Changes to a designed minibinder at the strand and loop surface of NapD

The most distinctive residue of this site was the target's only tryptophan, a broad aromatic surface on a strand, with an acidic residue from a neighboring strand close enough for one binder side chain to meet both. The target was the chaperone NapD from *Aggregatibacter segnis*, and the binder was an 88-residue minibinder. All structures here were modelled, and every verdict on binding came from a score computed on a predicted interface; nothing was measured, so whether any design really binds is unknown.

Target sequence: MNETEVLTMEEAKDWHVVGLVVQGKPQKIPAIRTALLAIPNTEVPTFDEKIGKIVAVMQSHDQHILLNNMESVKDIDGVITVSLIYHQQDEQSE
Starting binder sequence: SKKLSKKERRILLKKLVIEITFIYIYFGEEFVKKNLPNLYNGSFAEKDGKLYLPDGNGKIIDFEEKFDKLAKDKKELRKKFRKAMKAV

Computed backbone of the complex, before any changes:
């Protein structure tokens, strides 16, 4: 049986979290933040309009979902760059 | 002593990722590599219900304490950091 049961993020065997720096036009930072928060499992702990940067955190139980969500950030209006700063995995063996 | 559940560990790992990203944005990659040299090669450690990352000499890092020392002369940056960690 290869059915994937829907598990909570806290209970999944595999789990990933990434820290992203999103660089954008200063005037667009509030709108970019709103668009980021619409992405599943994405949080914005802080941002800085003066330097045009947002700290975004994404988590996922599936690395392919995570990669797709990260790629979608590049399409947000006003985003100049998206940088992956740190990736942490927590996988339960056996 | 307390052992972390999977849920608790992942919440703390998320906080560590936020801390690292925050340090990166304001201090840059060279600063991170110098002060946290095992960040990309080390493993987290669990002690007394807390997670720590090695600091390059086999020591466990309490990121909150280390950040306060690194940013001691930047009161507004410390305030912003604390607010970010509470938003988790």

The tryptophan was W15 and its acidic neighbor D90. In the starting model, helix 1 of the binder supplied most of the interface. Its R10 lay against W15 and formed a salt bridge with D90, while V17, T21 and I25 followed the target's strands toward V55 and I51. Y26 reached D48, and helices 3 and 5 added contacts at Y86 and at the P45–F47 loop. Each mutant below was compared with the best design so far, which at first was the starting design.

1. The first mutant combined R10L + V17W + L39A. With these changes adopted, the target was predicted to be held far more weakly, and the mutant was not carried forward. In helix 1, R10 had bonded to D90 and to the backbone of M9, A12, K13 and D90, while V17 had touched the target's V17, V18 and Y86. L39, in helix 3, had met Y86. The mutant could not be placed on the target with confidence, so no new contacts can be described. Leucine cannot replace arginine's charge opposite D90, which may have contributed, but the three changes were not separated.

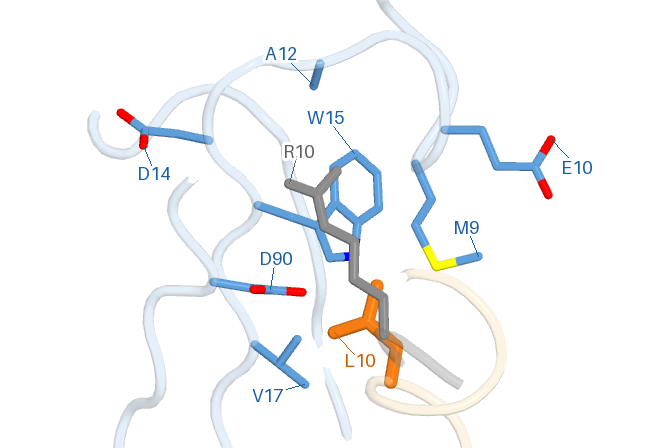
Close-up of R10L, with the old side chain in gray, the new one in orange and the target's M9, E10, A12, D14, W15, V17 and D90 in blue. Each close-up shows one of several predicted models, with close polar atoms joined by dashes; the discussion ignores those that don't recur across predictions.

2. The next mutant carried I18V + Y26K, both in helix 1. In this binder, the pair reduced predicted binding, and the best design so far was kept. I18 had lain against the target's P45 and V57; the shorter valine kept only P45. Y26 had hydrogen-bonded to D48 and covered I51, whereas K26 came only marginally near D48. Elsewhere, the binder's Y40 lost its contacts with I85 and Y86. The loss of tyrosine's aromatic surface probably mattered, although the mutant does not separate it from I18V.

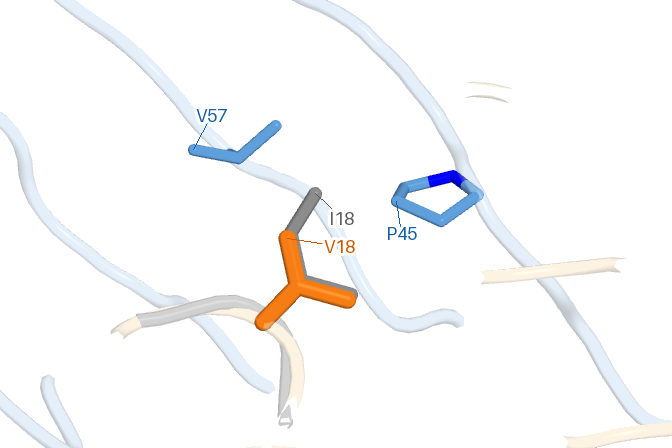
Close-up of I18V, with the target's P45 and V57.

3. T21H + Y26K came next, again in helix 1. Given these changes, the binder was predicted to bind the target worse, and they were not kept. T21 had touched the target's G19, V55 and I85. H21 kept all three, added Y86 and hydrogen-bonded to the backbone of G19. K26, by contrast, held no lasting contact with the target, and the binder's K14 lost its contacts with V17 and V57. The gains at H21 evidently did not compensate; the loss of tyrosine at position 26 is a plausible reason, but not an isolated one.

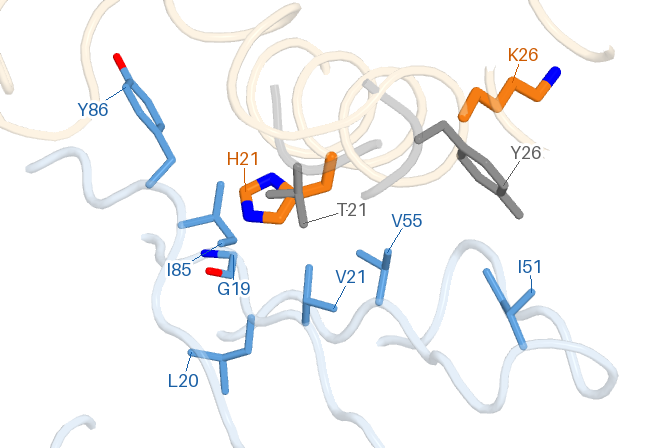
Close-up of T21H and Y26K, with the target's G19, L20, V21, I51, V55, I85 and Y86.

4. The fourth mutant joined I18E + Y24M in helix 1 to K80N in helix 5. Introduced into the binder, these changes gave a predicted affinity that was conserved, and the best design so far stayed in place. E18 still touched the target's P45 and V57, as I18 had. M24 kept Y24's contact with I85 and added Y86. N80 lost the hydrogen bonds that K80 had made to T46 and to the backbone of F47, but the binder's F81 gained contact with both residues. These gains may have offset the losses.

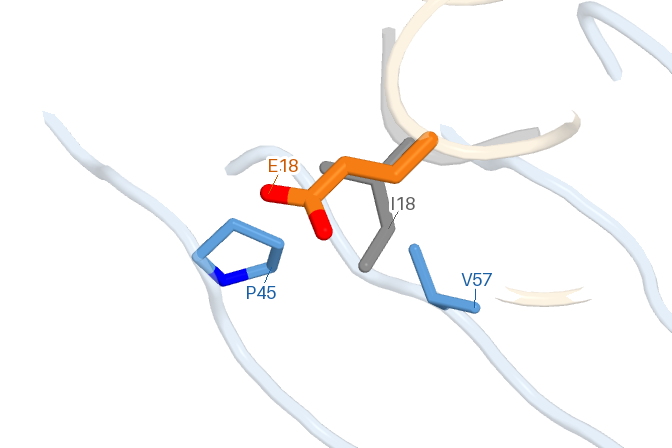
Close-up of I18E, with the target's P45 and V57.

5. This mutant placed R10I + K14L + V17W + I18V along helix 1. The binding call, a prediction, was strongly weakened relative to the best design so far, which remained unchanged. The two basic residues had formed salt bridges, R10 with D90 and K14 with E43, while V17 and I18 had covered nonpolar parts of the target. Once more the model gave no trustworthy placement, so the replacements' contacts are unknown. Removing two positive charges that faced acidic residues may have been costly, but four changes came together and none can be blamed alone.

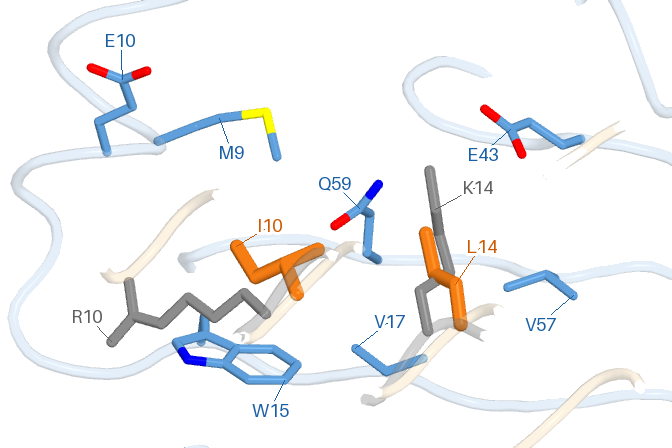
Close-up of R10I and K14L, with the target's M9, E10, W15, V17, E43, V57 and Q59.

6. K75P + A84V altered two positions in helix 5. With both adopted, the target was predicted to be held more tightly, and this mutant became the best design so far. Position 75 did not meet the target before or after. A84 had touched the target's P45 and T46, and V84 touched the same two residues with a larger nonpolar side chain. That extra surface may have helped. The binder's I25 also shifted, gaining V21 but losing I51 and K53, and the contribution of K75P remains unknown.

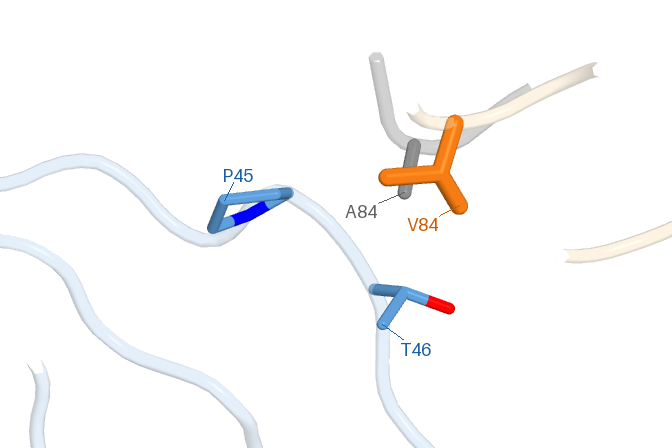
Close-up of A84V, with the target's P45 and T46.

7. I25M in helix 1 was then paired with N38F in helix 3. In this binder, the pair did not alter predicted binding, and neither change was carried forward. I25 had touched the target's V21 and V55. M25 kept both and added K53 and I54, as might be expected of a longer, more flexible side chain. Position 38 had no contact with the target in either form. The binder's L39 lost its contact with Y86, which may have balanced the gain.

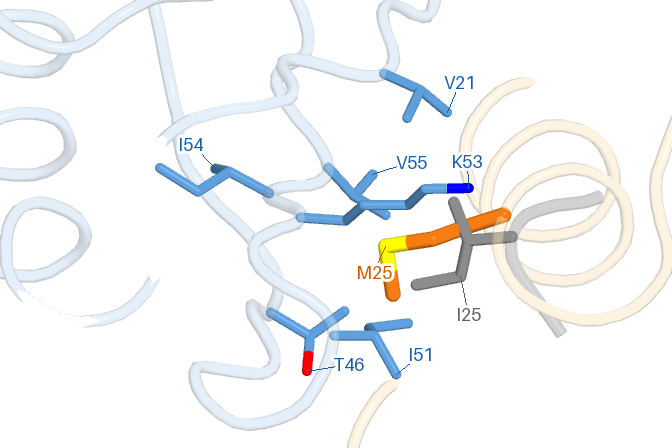
Close-up of I25M, with the target's V21, T46, I51, K53, I54 and V55.

8. I23T in helix 1, S43A in a loop and K69E in helix 4 were made together. Given these changes, the binder was predicted to bind the target better, and all three were carried forward. None of the original residues had touched the target. Afterward, only A43 came near it, with a marginal approach to Y86. The contacts do not explain the improvement, and no single change can be credited.

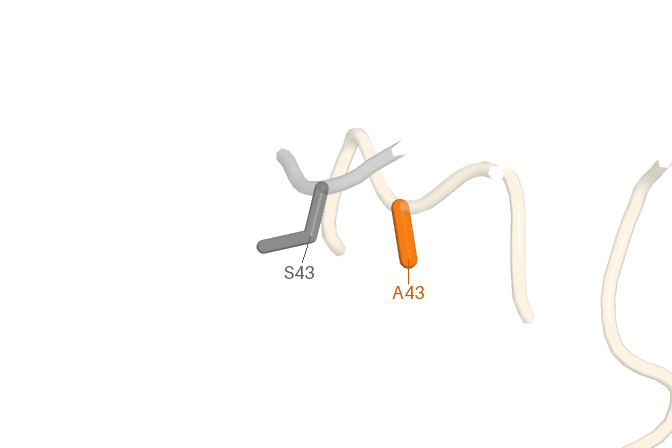
Close-up of S43A, where no target residue is close enough to be drawn.

9. Y24G in helix 1 was combined with R82K in helix 5. Introduced into the binder, the two changes gave a predicted affinity that was conserved, so the best design so far was retained. Y24 had lain against the target's I85, and G24, with no side chain to offer, did not. The binder's E29 took up contact with I85 instead, and T21 gained L20. Position 82 met nothing on the target in either form. The new contacts may have made up for the missing ring.

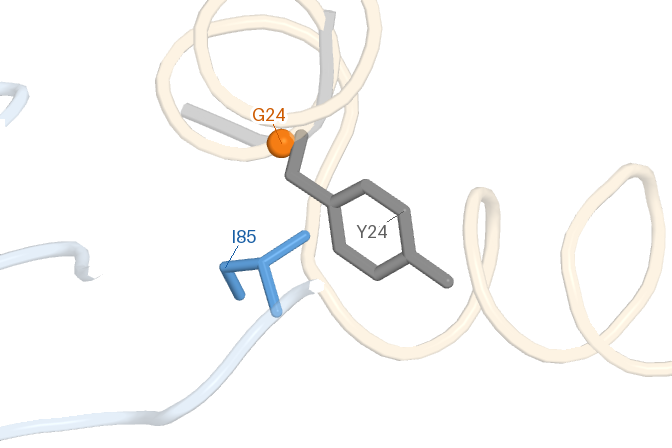
Close-up of Y24G, with the target's I85.

10. Y24G + I25M changed two neighbors in helix 1. The binding call, a prediction, was improved relative to the best design so far, and the mutant replaced it. G24 came only lightly against the target's V21 and I85. M25 kept I25's contacts with V21, K53 and V55 and added I54. The binder's K6 gained E11, while its I18 lost V57. Methionine's longer reach may have helped. Each change had left the prediction level with a different partner, so the benefit may have depended on the combination.

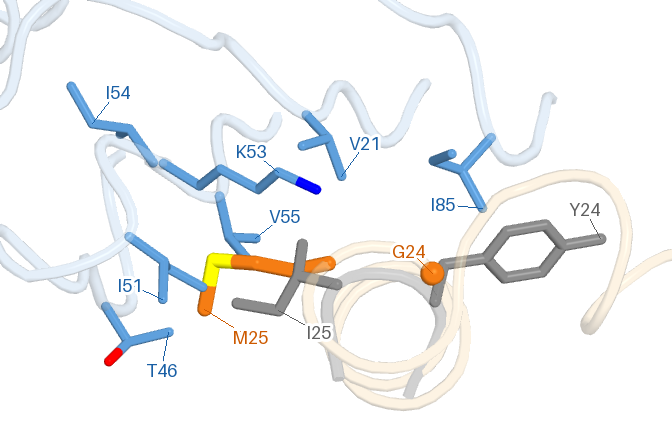
Close-up of I25M and Y24G, with the target's V21, T46, I51, K53, I54, V55 and I85.

11. P54I, in a loop, was joined to R82K in helix 5. With these adopted, the target was predicted to be held equally tightly, and neither change was kept. Neither position touched the target before or after, which fits the flat result. The one difference at the interface was that L39 lost its backbone hydrogen bond to the target's Y86.

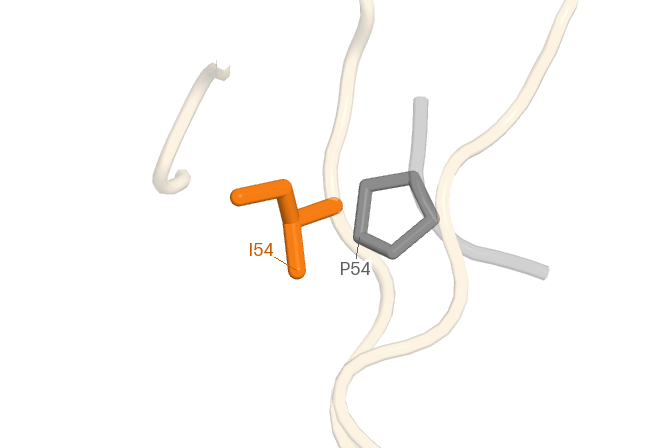
Close-up of P54I, where no target residue is close enough to be drawn.

12. K14G in helix 1 was made with L39S in helix 3. In this binder, the pair did not alter predicted binding, and the best design so far remained in place. K14 had formed a salt bridge with the target's E43 and touched V57; G14 lost both and only grazed W15. S39 still touched Y86 but no longer made L39's backbone hydrogen bond to it. The binder's G42 gained a backbone hydrogen bond to Q88, which may have offset part of the loss.

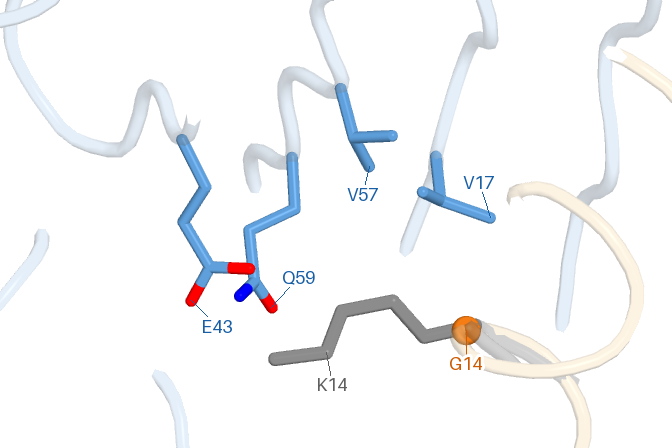
Close-up of K14G, with the target's V17, E43, V57 and Q59.

13. R9H + K14S changed two basic residues of helix 1. Given both, the binder was predicted to bind the target no differently, and it was not carried forward. R9 had formed a salt bridge with the target's D90, but H9 only skirted that residue. S14 lost K14's salt bridge with E43 and came just within range of V17 and Q59. The binder's R10 still paired with D90, which may explain why the loss at position 9 was tolerated.

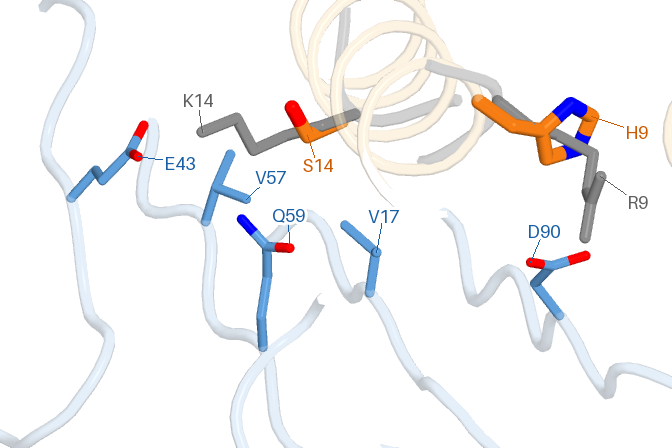
Close-up of K14S and R9H, with the target's V17, E43, V57, Q59 and D90.

14. This mutant combined E19Q in helix 1, N38F + N41D in helix 3 and I60L in a loop. Introduced into the binder, the four changes gave a predicted affinity that was improved, and the mutant became the best design so far. None of the four positions touched the target before or after. The contacts therefore offer no explanation, and the effect cannot be assigned to any one change.

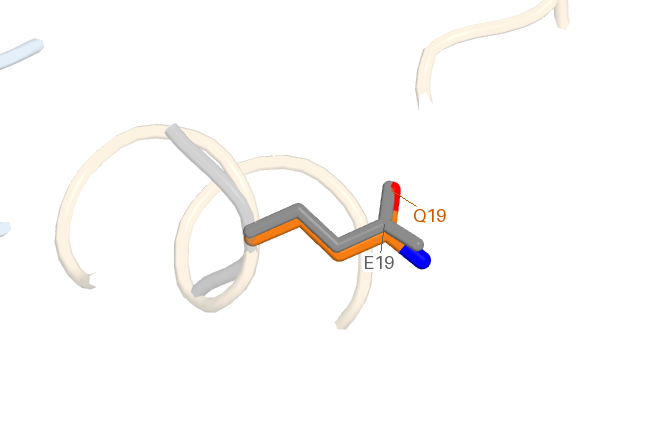
Close-up of E19Q, where no target residue is close enough to be drawn.

15. M25L in helix 1 was combined with L60I in a loop and V84A in helix 5. The binding call, a prediction, was weakened relative to the best design so far, which was kept. L25 held M25's contacts with the target's V21, K53, I54 and V55 but lost its backbone hydrogen bond to K53. A84 still touched T46, though with less nonpolar surface than V84, and position 60 remained away from the target. The smaller side chain at position 84 may have contributed, but the three changes were not separated.

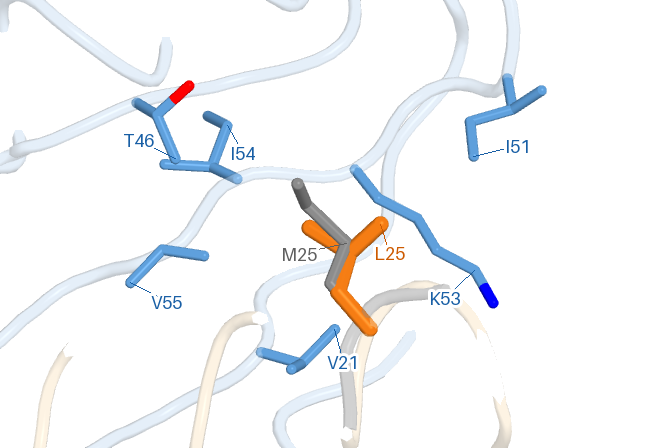
Close-up of M25L, with the target's V21, T46, I51, K53, I54 and V55.

16. R10W + T21W placed two tryptophans in helix 1. With these adopted, the target was predicted to be held far more weakly, and the mutant was dropped. The binder settled in a different pose, so the contacts cannot be compared one for one. R10 had touched the target's W15 and formed a salt bridge with D90. W10 instead met W15, V17, E43, V57, M58 and Q59, while W21 met V21, I51, K53 and V55. Many contacts formed, yet the charge pairing with D90 was gone, a likely part of the cost.

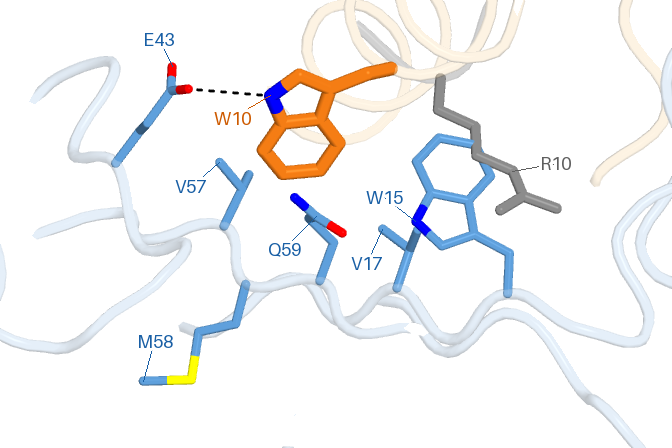
Close-up of R10W, with the old binder laid onto the new pose and the target's W15, V17, E43, V57, M58 and Q59.

17. K6D + V17I altered the first and middle parts of helix 1. In this binder, the pair reduced predicted binding, and the best design so far was retained. K6 had hydrogen-bonded to the backbone of the target's E11 and to Q92. D6 bonded to S93 instead but lay close to D90, and repulsion between the two negative charges may have contributed. I17 kept the contacts with V17 and Y86 but lost V18, so its share of the result is unresolved.

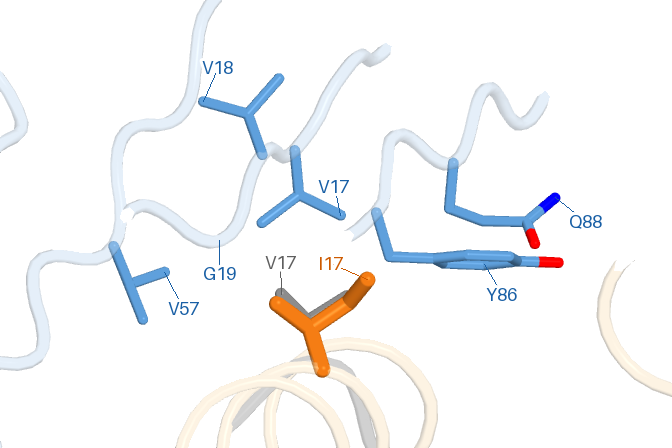
Close-up of V17I, with the target's V17, V18, G19, V57, Y86 and Q88.

The overall best design was therefore the mutant of paragraph 14. It was predicted to bind far better than the starting design, from which it differed by E19Q, I23T, Y24G, I25M, N38F, N41D, S43A, I60L, K69E, K75P and A84V.

Final binder sequence: SKKLSKKERRILLKKLVIQITFTGMYFGEEFVKKNLPFLYDGAFAEKDGKLYLPDGNGKLIDFEEKFDELAKDKPELRKKFRKVMKAV

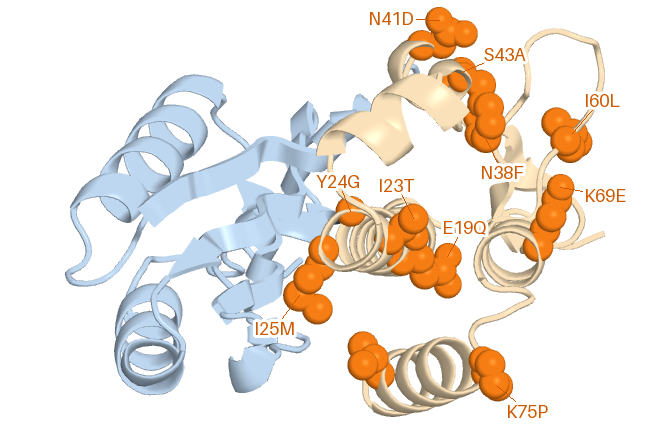
The whole final complex, with the target in pale blue, the binder in pale orange and the side chains that differ from the start as orange spheres.

What this target wanted from a binder, according to the predictions, was first a long, positively charged side chain at position 10, facing W15 and D90. Leucine, isoleucine and tryptophan there all accompanied large predicted losses, though never as lone changes. Position 6 also favored lysine over an acid, since D90 lay nearby. The other basic positions were more forgiving: histidine at 9, and glycine or serine at 14, left the prediction level in their pairs.

Along the strands, the predictions favored keeping valine at 17, because mutants with tryptophan or isoleucine there fared worse. Methionine suited position 25 when glycine stood at 24, where an aromatic ring was not needed. Tyrosine was favored at 26, facing D48 and I51, since both mutants with lysine there were predicted to be weaker. At 84, beside T46, valine was favored over alanine, although other changes were present in both comparisons. Position 18 gave no simple rule, as glutamate was tolerated in one combination while valine appeared only in weaker ones.

The predictions thus advise against removing the charge at 10, placing an acid near D90 or forcing tryptophan into helix 1. They also suggest that positions away from the target deserve attention, since two groups of such changes improved the prediction for reasons the contacts do not show.